# Minibinder variants against a LemA family protein

Target, a LemA family protein: MKPKQLLILVFLALSASCYKKSDKDRAVDLVESKYENAQQKLNFQNSQLDSLYNISPKAYADSLSKGHQLDSTLAVLETEIEHLPQAESDSVGLVSAALTRERYRLLDLVKTKPKFTGWKLSNVKVESQPSETLSFNFDKEITKIIP

Starting binder: MSLMEKLREAYAKIEKELKKASSPEEAARIAYELAGKQETRYGKIFIILAFIAYGDGMTEDEFVEMADRAVKAGQQ

This is the structural model for those sequences.
Amino acid sequence: MKPKQLLILVFLALSASCYKKSDKDRAVDLVESKYENAQQKLNFQNSQLDSLYNISPKAYADSLSKGHQLDSTLAVLETEIEHLPQAESDSVGLVSAALTRERYRLLDLVKTKPKFTGWKLSNVKVESQPSETLSFNFDKEITKIIP
Amino acid sequence: MSLMEKLREAYAKIEKELKKASSPEEAARIAYELAGKQETRYGKIFIILAFIAYGDGMTEDEFVEMADRAVKAGQQ
């Protein structure tokens, strides 16, 4: 191999390695690899890659606001019950205590902040009769399909 | 009217008013306004209890059954 031919070959290899596939192309490649020997044919023409979160930023914001409203509401409830005559307050106090125990499930949701967890490729069509739509989840680096 | 019947009535009022709410802030505003319209402190408390139960995702029957069990357990 002549020195100039080796240099050209090295340059082409370096140029090819600098040309990276898009995130969507890598996701499609993973799905195609998984279904390499499947008899089903997949169509990715209308597919879309979107980011995934453990909890959506909107759902987190709503949960935080709900927790604050609930804390305020429980404070109002406690004040109103304290102004009842003793006999009437006992039964209402028991109901209030039971609701407070149920509320603590919601407090756990407020502790979970949104975190980017990976990707979802949606609207993957199975070319069959009847046609069906599939979706696939991926890790953050788009190196494997996850559940 | 028994306590459980009053709780069921309060839940029905809350459910009717809050099914249109699009946010926790709007739901709270509507619920507090409804509570403020009650003629008695007892009525206000029932609305507040129902609001908490509805917001937790309890159905009317689940709320009333929970309340009945809580009262019965506390009387033992």
């Amino acid at each position: 191999m002549k020195p100039k031919q080796l240099l050209i070959l090295v340059f082409l290899a370096l140029s090819a390695s600098c040309y990276k596939k898009s995130d969507k192309d890598r996701a499609v490649d993973l799905v195609e690899s998984k279904y390499e020997n499947a008899q089903q044919k997949l169509n990715f023409q209308n597919s879309q890659l979107d980011s995934l979160y453990n909890i959506s930023p909107k759902a987190y914001a709503d949960s935080l606001s709900k927790g604050h409203q609930l804390d305020s509401t429980l404070a109002v409830l406690e004040t109103e019950i304290e102004h009842l005559p003793q006999a009437e307050s006992d039964s209402v106090g028991l109901v209030s205590a039971a609701l407070t125990r149920e509320r603590y499930r919601l407090l756990d949701l407020v502790k979970t902040k949104p975190k980017f967890t990976g990707w979802k490729l949606s609207n993957v069509k199975v070319e069959s009769q009847p046609s069906e739509t599939l979706s696939f989840n991926f890790d953050k680096e788009i190196t494997k399909i996850i559940p | 009217m028994s306590l459980m019947e009053k709780l069921r009535e309060a839940y029905a009022k809350i459910e009717k008013e809050l099914k249109k709410a699009s946010s926790p802030e709007e739901a709270a505003r509507i619920a507090y306004e409804l509570a403020g319209k009650q003629e008695t402190r007892y009525g206000k408390i029932f609305i507040i209890l129902a609001f908490i139960a509805y917001g937790d995702g309890m159905t009317e029957d689940e709320f009333v059954e929970m309340a009945d069990r809580a009262v019965k357990a506390g009387q033992q």

All structures and binding effects here were computed rather than measured, and experiments might show something different.

## Where binder helices 3 and 4 meet the target

Candidate 1 changed the starting binder, the initial working design, by A to M at position 70 and V to S at position 71. In helix 4, A70 had rested on target L94 and V71 on target S91. The annotation for the binder was that these mutations made its predicted binding far worse. No reliable pose emerged, so new contacts could not be read. Methionine may have crowded a spot suited to alanine, or serine may have given up useful packing.

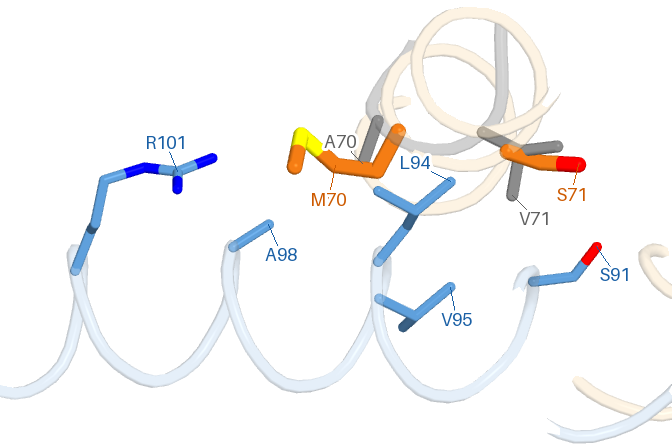
A to M at position 70 and V to S at position 71, overlaid on the earlier pose near target S91, L94 and A98, with old side chains gray, new ones orange and target residues blue. Only one of the repeated predictions is pictured each time, with dashes for its possible hydrogen bonds; only those that persist from model to model count as bonds in the text.

Candidate 2 carried L to V at position 49 and V to W at position 71. L49, in helix 3, had sat among target L77, V95, S96 and L99, while V71 met target S91. Binding was expected to be far weaker than the working design's. The variant could not be placed with confidence. Valine may have underfilled a largely hydrophobic patch, though the bulky tryptophan could also have been responsible.

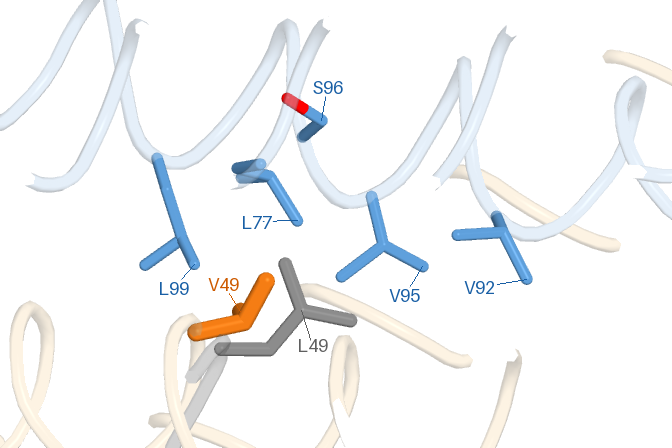
L to V at position 49, overlaid on the earlier pose among target L77, V95 and L99.

Candidate 3 combined Y to K at position 42 with M to Y at position 66. Y42 had lain against target L84, E88 and V92, hydrogen bonding to the E88 backbone, and M66 had covered target A98 and L99. This binder was predicted to bind less avidly than the working design. Its placement was uncertain. Lysine's charge may have suited the nonpolar neighbors poorly, or a rigid ring may have failed to fit where methionine could flex.

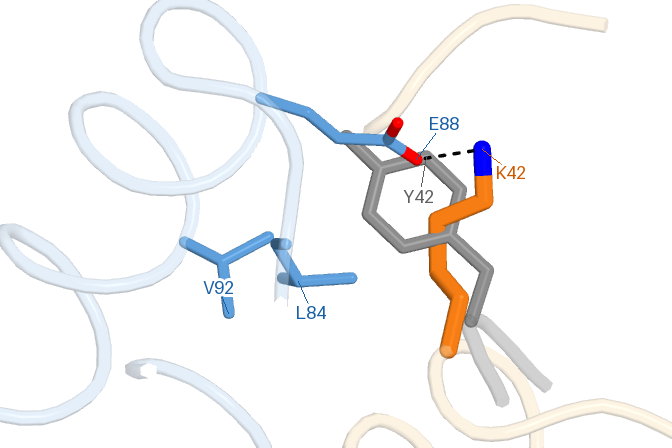
Y to K at position 42, beside target L84, E88 and V92.

## Binder helix 2 and the surface around target L99

Candidate 4 introduced Y to H at position 32 and G to L at position 74. Y32, in helix 2, had leaned on target T73 and hydrogen bonded to its side chain and backbone, whereas G74 only grazed target L94. With these mutations, the modeled binder held the target far less firmly. No dependable complex resulted. Histidine may have fallen short of tyrosine's reach, or leucine may have crowded the end of helix 4.

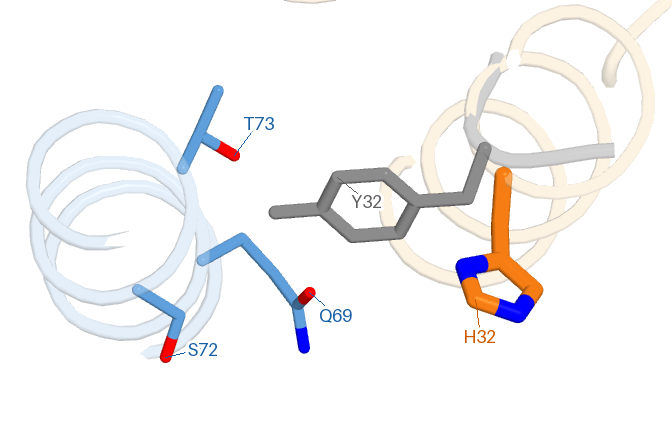
Y to H at position 32, laid onto the earlier pose near target Q69, S72 and T73.

Candidate 5 had L to V at position 7 and M to S at position 66. L7, in helix 1, had made no lasting target contact, while M66 lay over target A98 and L99. The modeling suggested that the pair greatly loosened binding relative to the working design. The pose was unresolved. Small, polar serine probably left hydrophobic surface uncovered, and valine may have disturbed the binder's own fold.

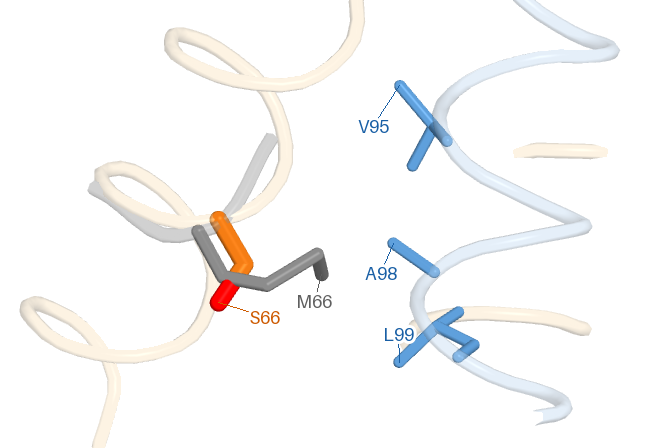
M to S at position 66, laid onto the earlier pose near target V95, A98 and L99.

Candidate 6 paired L to M at position 3 with L to R at position 49. L3 had just brushed target S91, while L49 nestled against target L77, V95, S96 and L99. Set against the working design, the variant was a far weaker binder in the prediction. It had no trustworthy pose. The likeliest cause was arginine, since burying a charge among nonpolar side chains is costly.

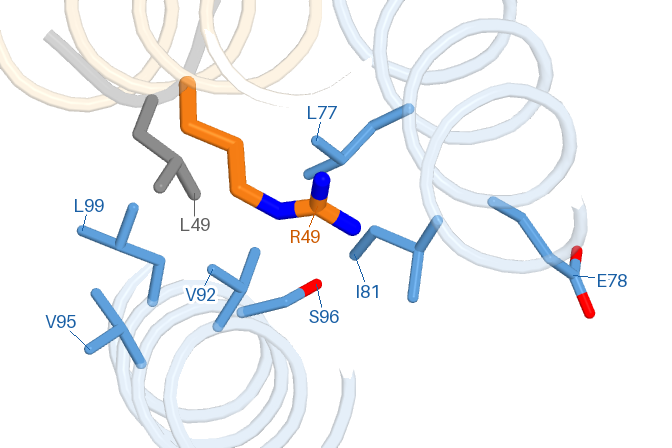
L to R at position 49, superposed on the earlier pose among target L77, I81, V95 and L99.

Candidate 7 carried Y to S at position 32 and F to K at position 63. Y32 had packed and hydrogen bonded at target T73, and F63 of helix 4 had touched target L99. The computed annotation for this binder read far worse binding. Its contacts could not be established. Both aromatic rings were gone, which plausibly cost packing against the target and within the binder.

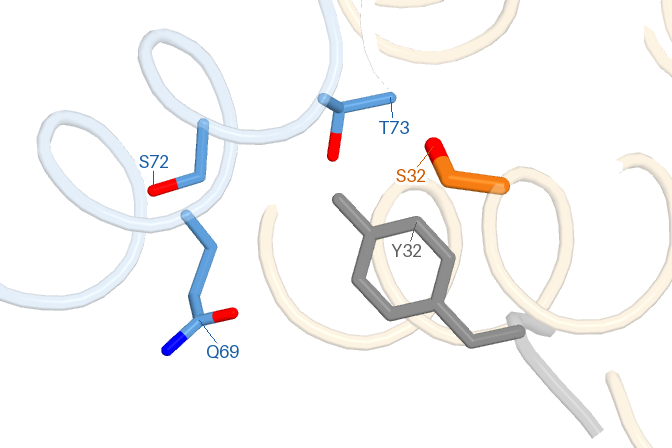
Y to S at position 32, superposed on the earlier pose near target Q69, S72 and T73.

Candidate 8 introduced Y to F at position 42 and K to R at position 44. Y42 had met target L84, E88 and V92, with a hydrogen bond to the E88 backbone, and K44 had formed a salt bridge with target E80. Binding was expected to be weaker than the working design's. The geometry remained uncertain. Phenylalanine lacks tyrosine's hydroxyl and arginine presents its charge differently, but the loss could not be assigned to either.

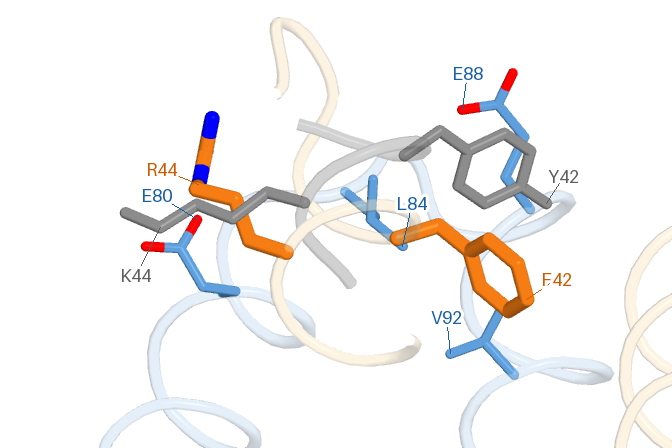
Y to F at position 42 and K to R at position 44, overlaid on the earlier pose near target E80, L84 and E88.

Candidate 9 combined E to Q at position 25 with A to H at position 67. E25 had hydrogen bonded to target S65, and A67 had sat against target V95. This binder was predicted to bind far less avidly than the working design. No clear arrangement emerged. Glutamine can still hydrogen bond, so suspicion fell mainly on histidine, a polar ring in a space previously filled by a methyl group.

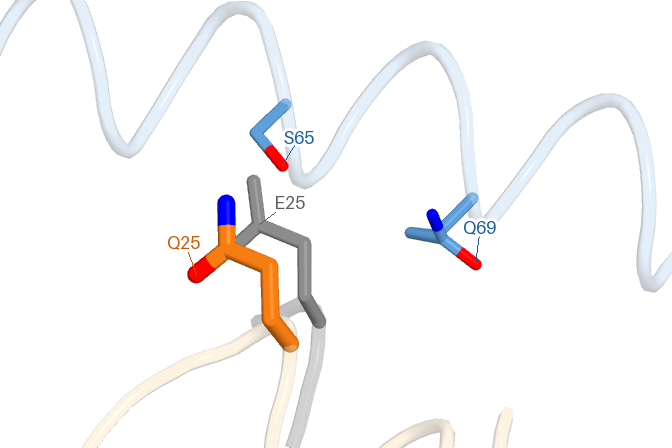
E to Q at position 25, overlaid on the earlier pose beside target S65 and Q69.

## The middle and C-terminal end of binder helix 3

Candidate 10 had I to N at position 45 and A to F at position 70. I45 had contacted target E80, I81 and L84, and A70 had faced target L94. With these mutations, the modeled binder held the target far less firmly. It could not be reliably positioned. Asparagine may have sacrificed nonpolar packing, and phenylalanine, like methionine earlier, may have been too large for position 70.

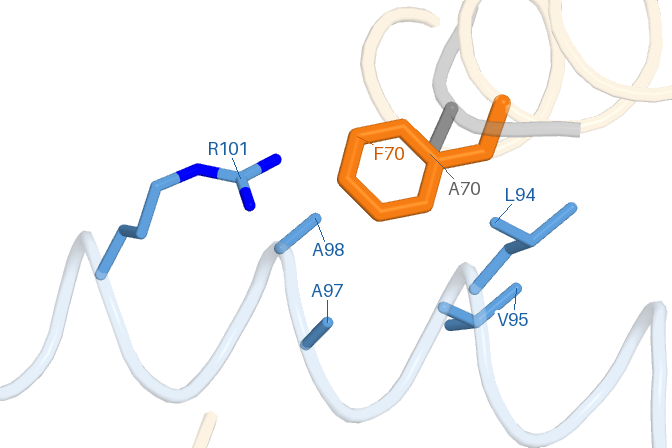
A to F at position 70, laid onto the earlier pose near target L94, A98 and R101.

Candidate 11 paired I to F at position 45 with D to W at position 56. I45 had rested on target E80, I81 and L84, while D56 formed a salt bridge with target R105 but lay near the like charge of target E102. The modeling suggested looser binding than the working design's. The pose was too doubtful to interpret, although either large ring could have kept helix 3 from seating closely.

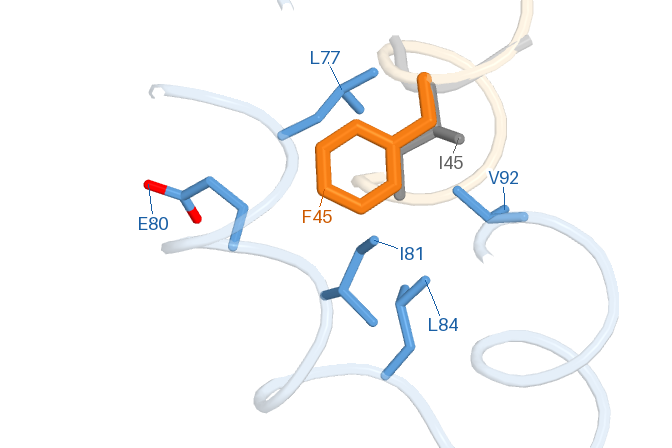
I to F at position 45, among target E80, I81, L84 and V92.

Candidate 12 carried I to V at position 45 and G to M at position 55. I45 had touched target E80, I81 and L84, and G55 had offered only a backbone hydrogen bond to target K66. Set against the working design, the variant was the tighter predicted binder, and it became the working design.

V45 kept target E80 and I81 and exchanged L84 for V92. M55 retained the backbone bond and added packing against target K66 and L70. Binder L49 gained target V92, and binder I52 gained target L74. Binder D56 lost both its salt bridge and its like-charge neighbor, and V71 left target S91. Methionine supplies nonpolar surface and favors a helix more than glycine does, which plausibly helped, but neither mutation was tested alone.

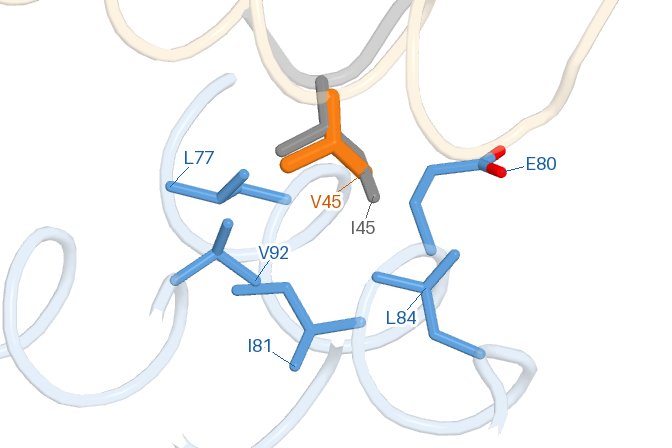
I to V at position 45, among target E80, I81, L84 and V92.

Candidate 13, built on V45 and M55, introduced I to L at position 48 and D to L at position 56. I48 had pressed on target L77, and D56 now rested against target L106. Binding was expected to be far weaker than the working design's. No credible pose was available to explain this. Leucine branches farther from the backbone than isoleucine and might have fitted target L77 poorly.

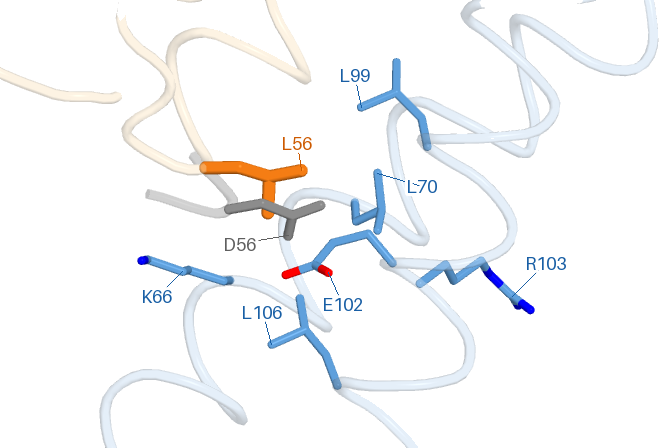
D to L at position 56, near target L70, E102, R103 and L106.

Candidate 14 combined F to H at position 46 with D to L at position 56. F46 had only skimmed target V92, and D56 had lain against target L106. This binder was predicted to bind more avidly than the working design, and both mutations were carried forward.

H46 remained marginal to the interface, whereas L56 packed against target L70, E102 and R103, and binder I52 picked up target L77. Leucine probably suited the nonpolar stems of those charged side chains, without aspartate's repulsion from glutamate. Because candidate 13 shared L56, its result now pointed toward position 48, although a contribution from H46 here could not be excluded.

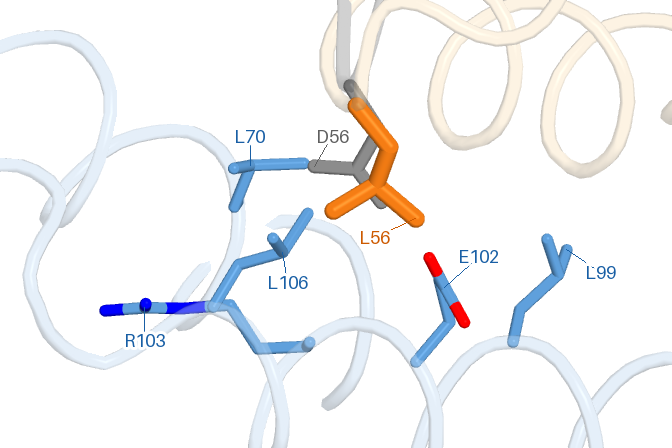
D to L at position 56, near target L70, L99, E102 and R103.

## Contacts around target L84 and T73

Candidate 15 had Y to L at position 42 and V to I at position 45. Y42 had covered target L84, E88 and V92, and V45 had met target E80, I81 and V92. With these mutations, the modeled binder held the target about as firmly, and the working design stayed. L42 kept only target L84, while I45 added target L77 and L84. Binder V71 regained target S91, and F63 lost target L99. Gains and losses may have canceled, and the tie hinted that valine had not been essential in candidate 12.

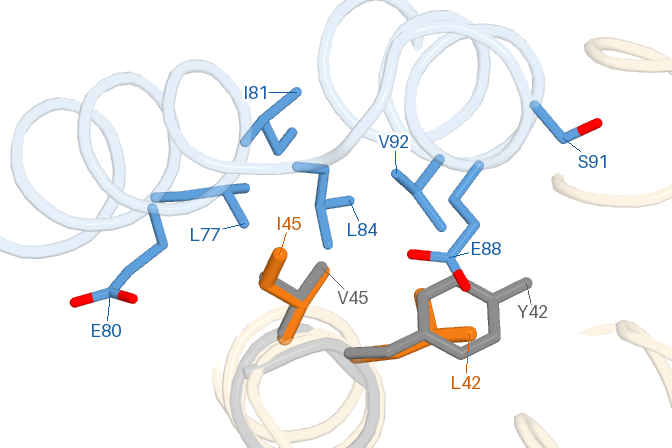
V to I at position 45 and Y to L at position 42, near target L77, I81, L84 and V92.

Candidate 16 paired R to M at position 41 with F to L at position 51. R41 had lain along target E80, H83 and L84, forming a salt bridge with E80, and F51 had rested on target T73. The modeled complex suggested looser binding than the working design's.

M41 still touched target E80 and L84 but lost H83 and the salt bridge, and L51 scarcely reached target T73. Binder M55 recovered a backbone bond to target K66 that the working design lacked, but binder P24, A28 and Y32 lost packing on target D62, Q69 and T73, respectively. The missing charge pair, the smaller side chain at position 51, or both could have been responsible.

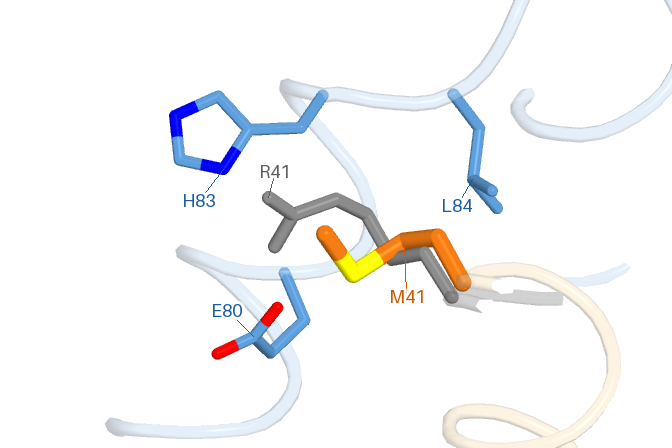
R to M at position 41, beside target E80, H83 and L84.

Candidate 17 carried I to Y at position 52 and A to R at position 53. I52 had sat among target T73, L74, L77 and L99, while A53 hardly met target L99. Set against the working design, the variant was the weaker predicted binder.

Y52 exchanged target L77 for L70, and R53 found no steady partner. Contacts shifted elsewhere too: binder L49 lost target L99, Y32 moved its packing from target T73 to V76, and F63 gained target V95. Tyrosine's bulk may have displaced its neighbors, though arginine's part was not separated.

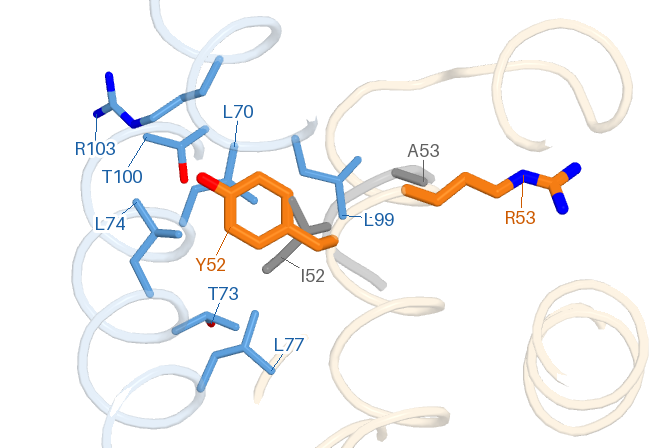
I to Y at position 52 and A to R at position 53, near target L70, L74, L77 and L99.

Candidate 18 introduced Y to Q at position 42 and L to I at position 49. Y42 had touched target L84, E88 and V92, and L49 had met target L77, V92, V95, S96 and L99. Binding was expected to be roughly on par with that of the working design, which was retained.

Q42 packed against target L84 and E88 and hydrogen bonded to the latter, while I49 kept all of leucine's partners except target S96. Binder V45 lost target I81, F63 lost target L99, and V71 gained target S91. Isoleucine apparently preserved the nonpolar bulk that valine and arginine had not matched at position 49.

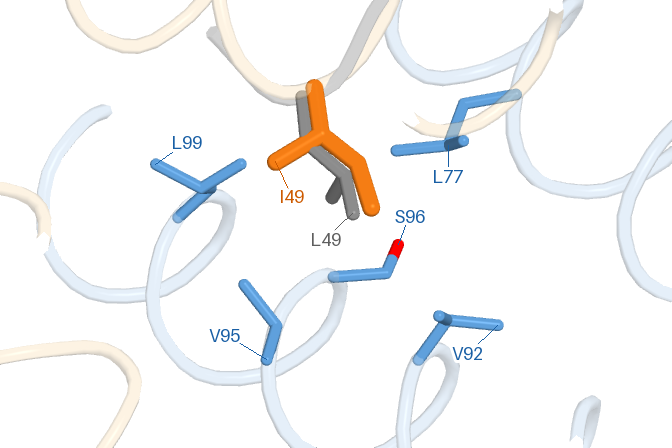
L to I at position 49, among target L77, V92, V95 and L99.

Candidate 19 combined Y to L at position 32 with Y to L at position 42. Y32 had packed and hydrogen bonded at target T73, and Y42 had covered target L84, E88 and V92. The computed annotation was essentially unchanged binding, so the working design stayed. L32 merely brushed target V76, and L42 kept target L84 and E88. Binder V71 gained target S91, while M55 lost its packing on target K66. Neither tyrosine seemed indispensable in this background, so the earlier losses involving them may have reflected the particular replacements or their partner mutations.

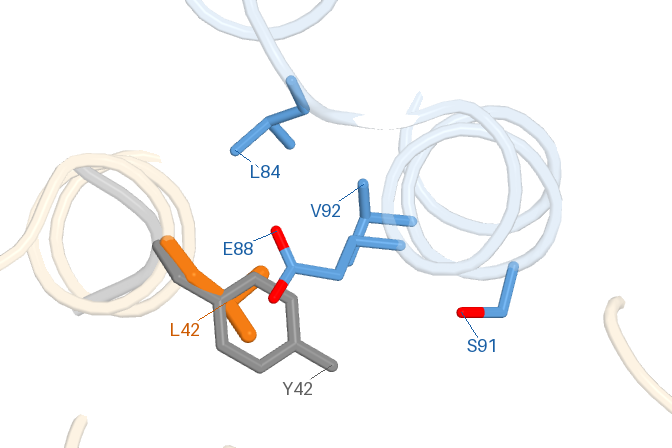
Y to L at position 42, beside target L84, E88 and V92.

## The whole interface

Candidate 14 was the best design overall, with predicted binding far better than the starting binder's and a confidently modeled interface. It carried I to V at position 45, F to H at position 46, G to M at position 55 and D to L at position 56.

Final binder: MSLMEKLREAYAKIEKELKKASSPEEAARIAYELAGKQETRYGKVHIILAFIAYMLGMTEDEFVEMADRAVKAGQQ

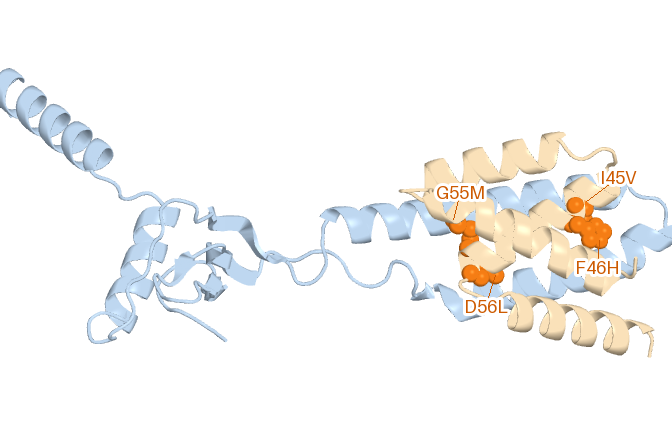
The final complex, with the target pale blue, the binder pale orange and side chains that differ from the start as orange spheres.

Every candidate paired mutations, so preferences at single positions remained inferences. The predictions favored an aliphatic face on binder helix 3 against target L74, L77, I81, V92, V95 and L99: valine or isoleucine at position 45, isoleucine at 48 and 52, and leucine or isoleucine at 49. They favored extending that face toward target L70 with M55 and L56, keeping binder R41 and K44 opposite target E80, and retaining binder F51 on target T73. In binder helix 4, they preferred hydrophobic F63 and M66 over target L99, with alanine at positions 67 and 70.

Binder positions 32 and 42 appeared more forgiving, both accepting leucine and the latter also glutamine. The predictions disfavored variants with charged or small polar residues at positions 45, 49, 63 or 66, a shorter side chain at 49, aromatic rings at 45, 52, 56 or 66, or added bulk at 67 and 70.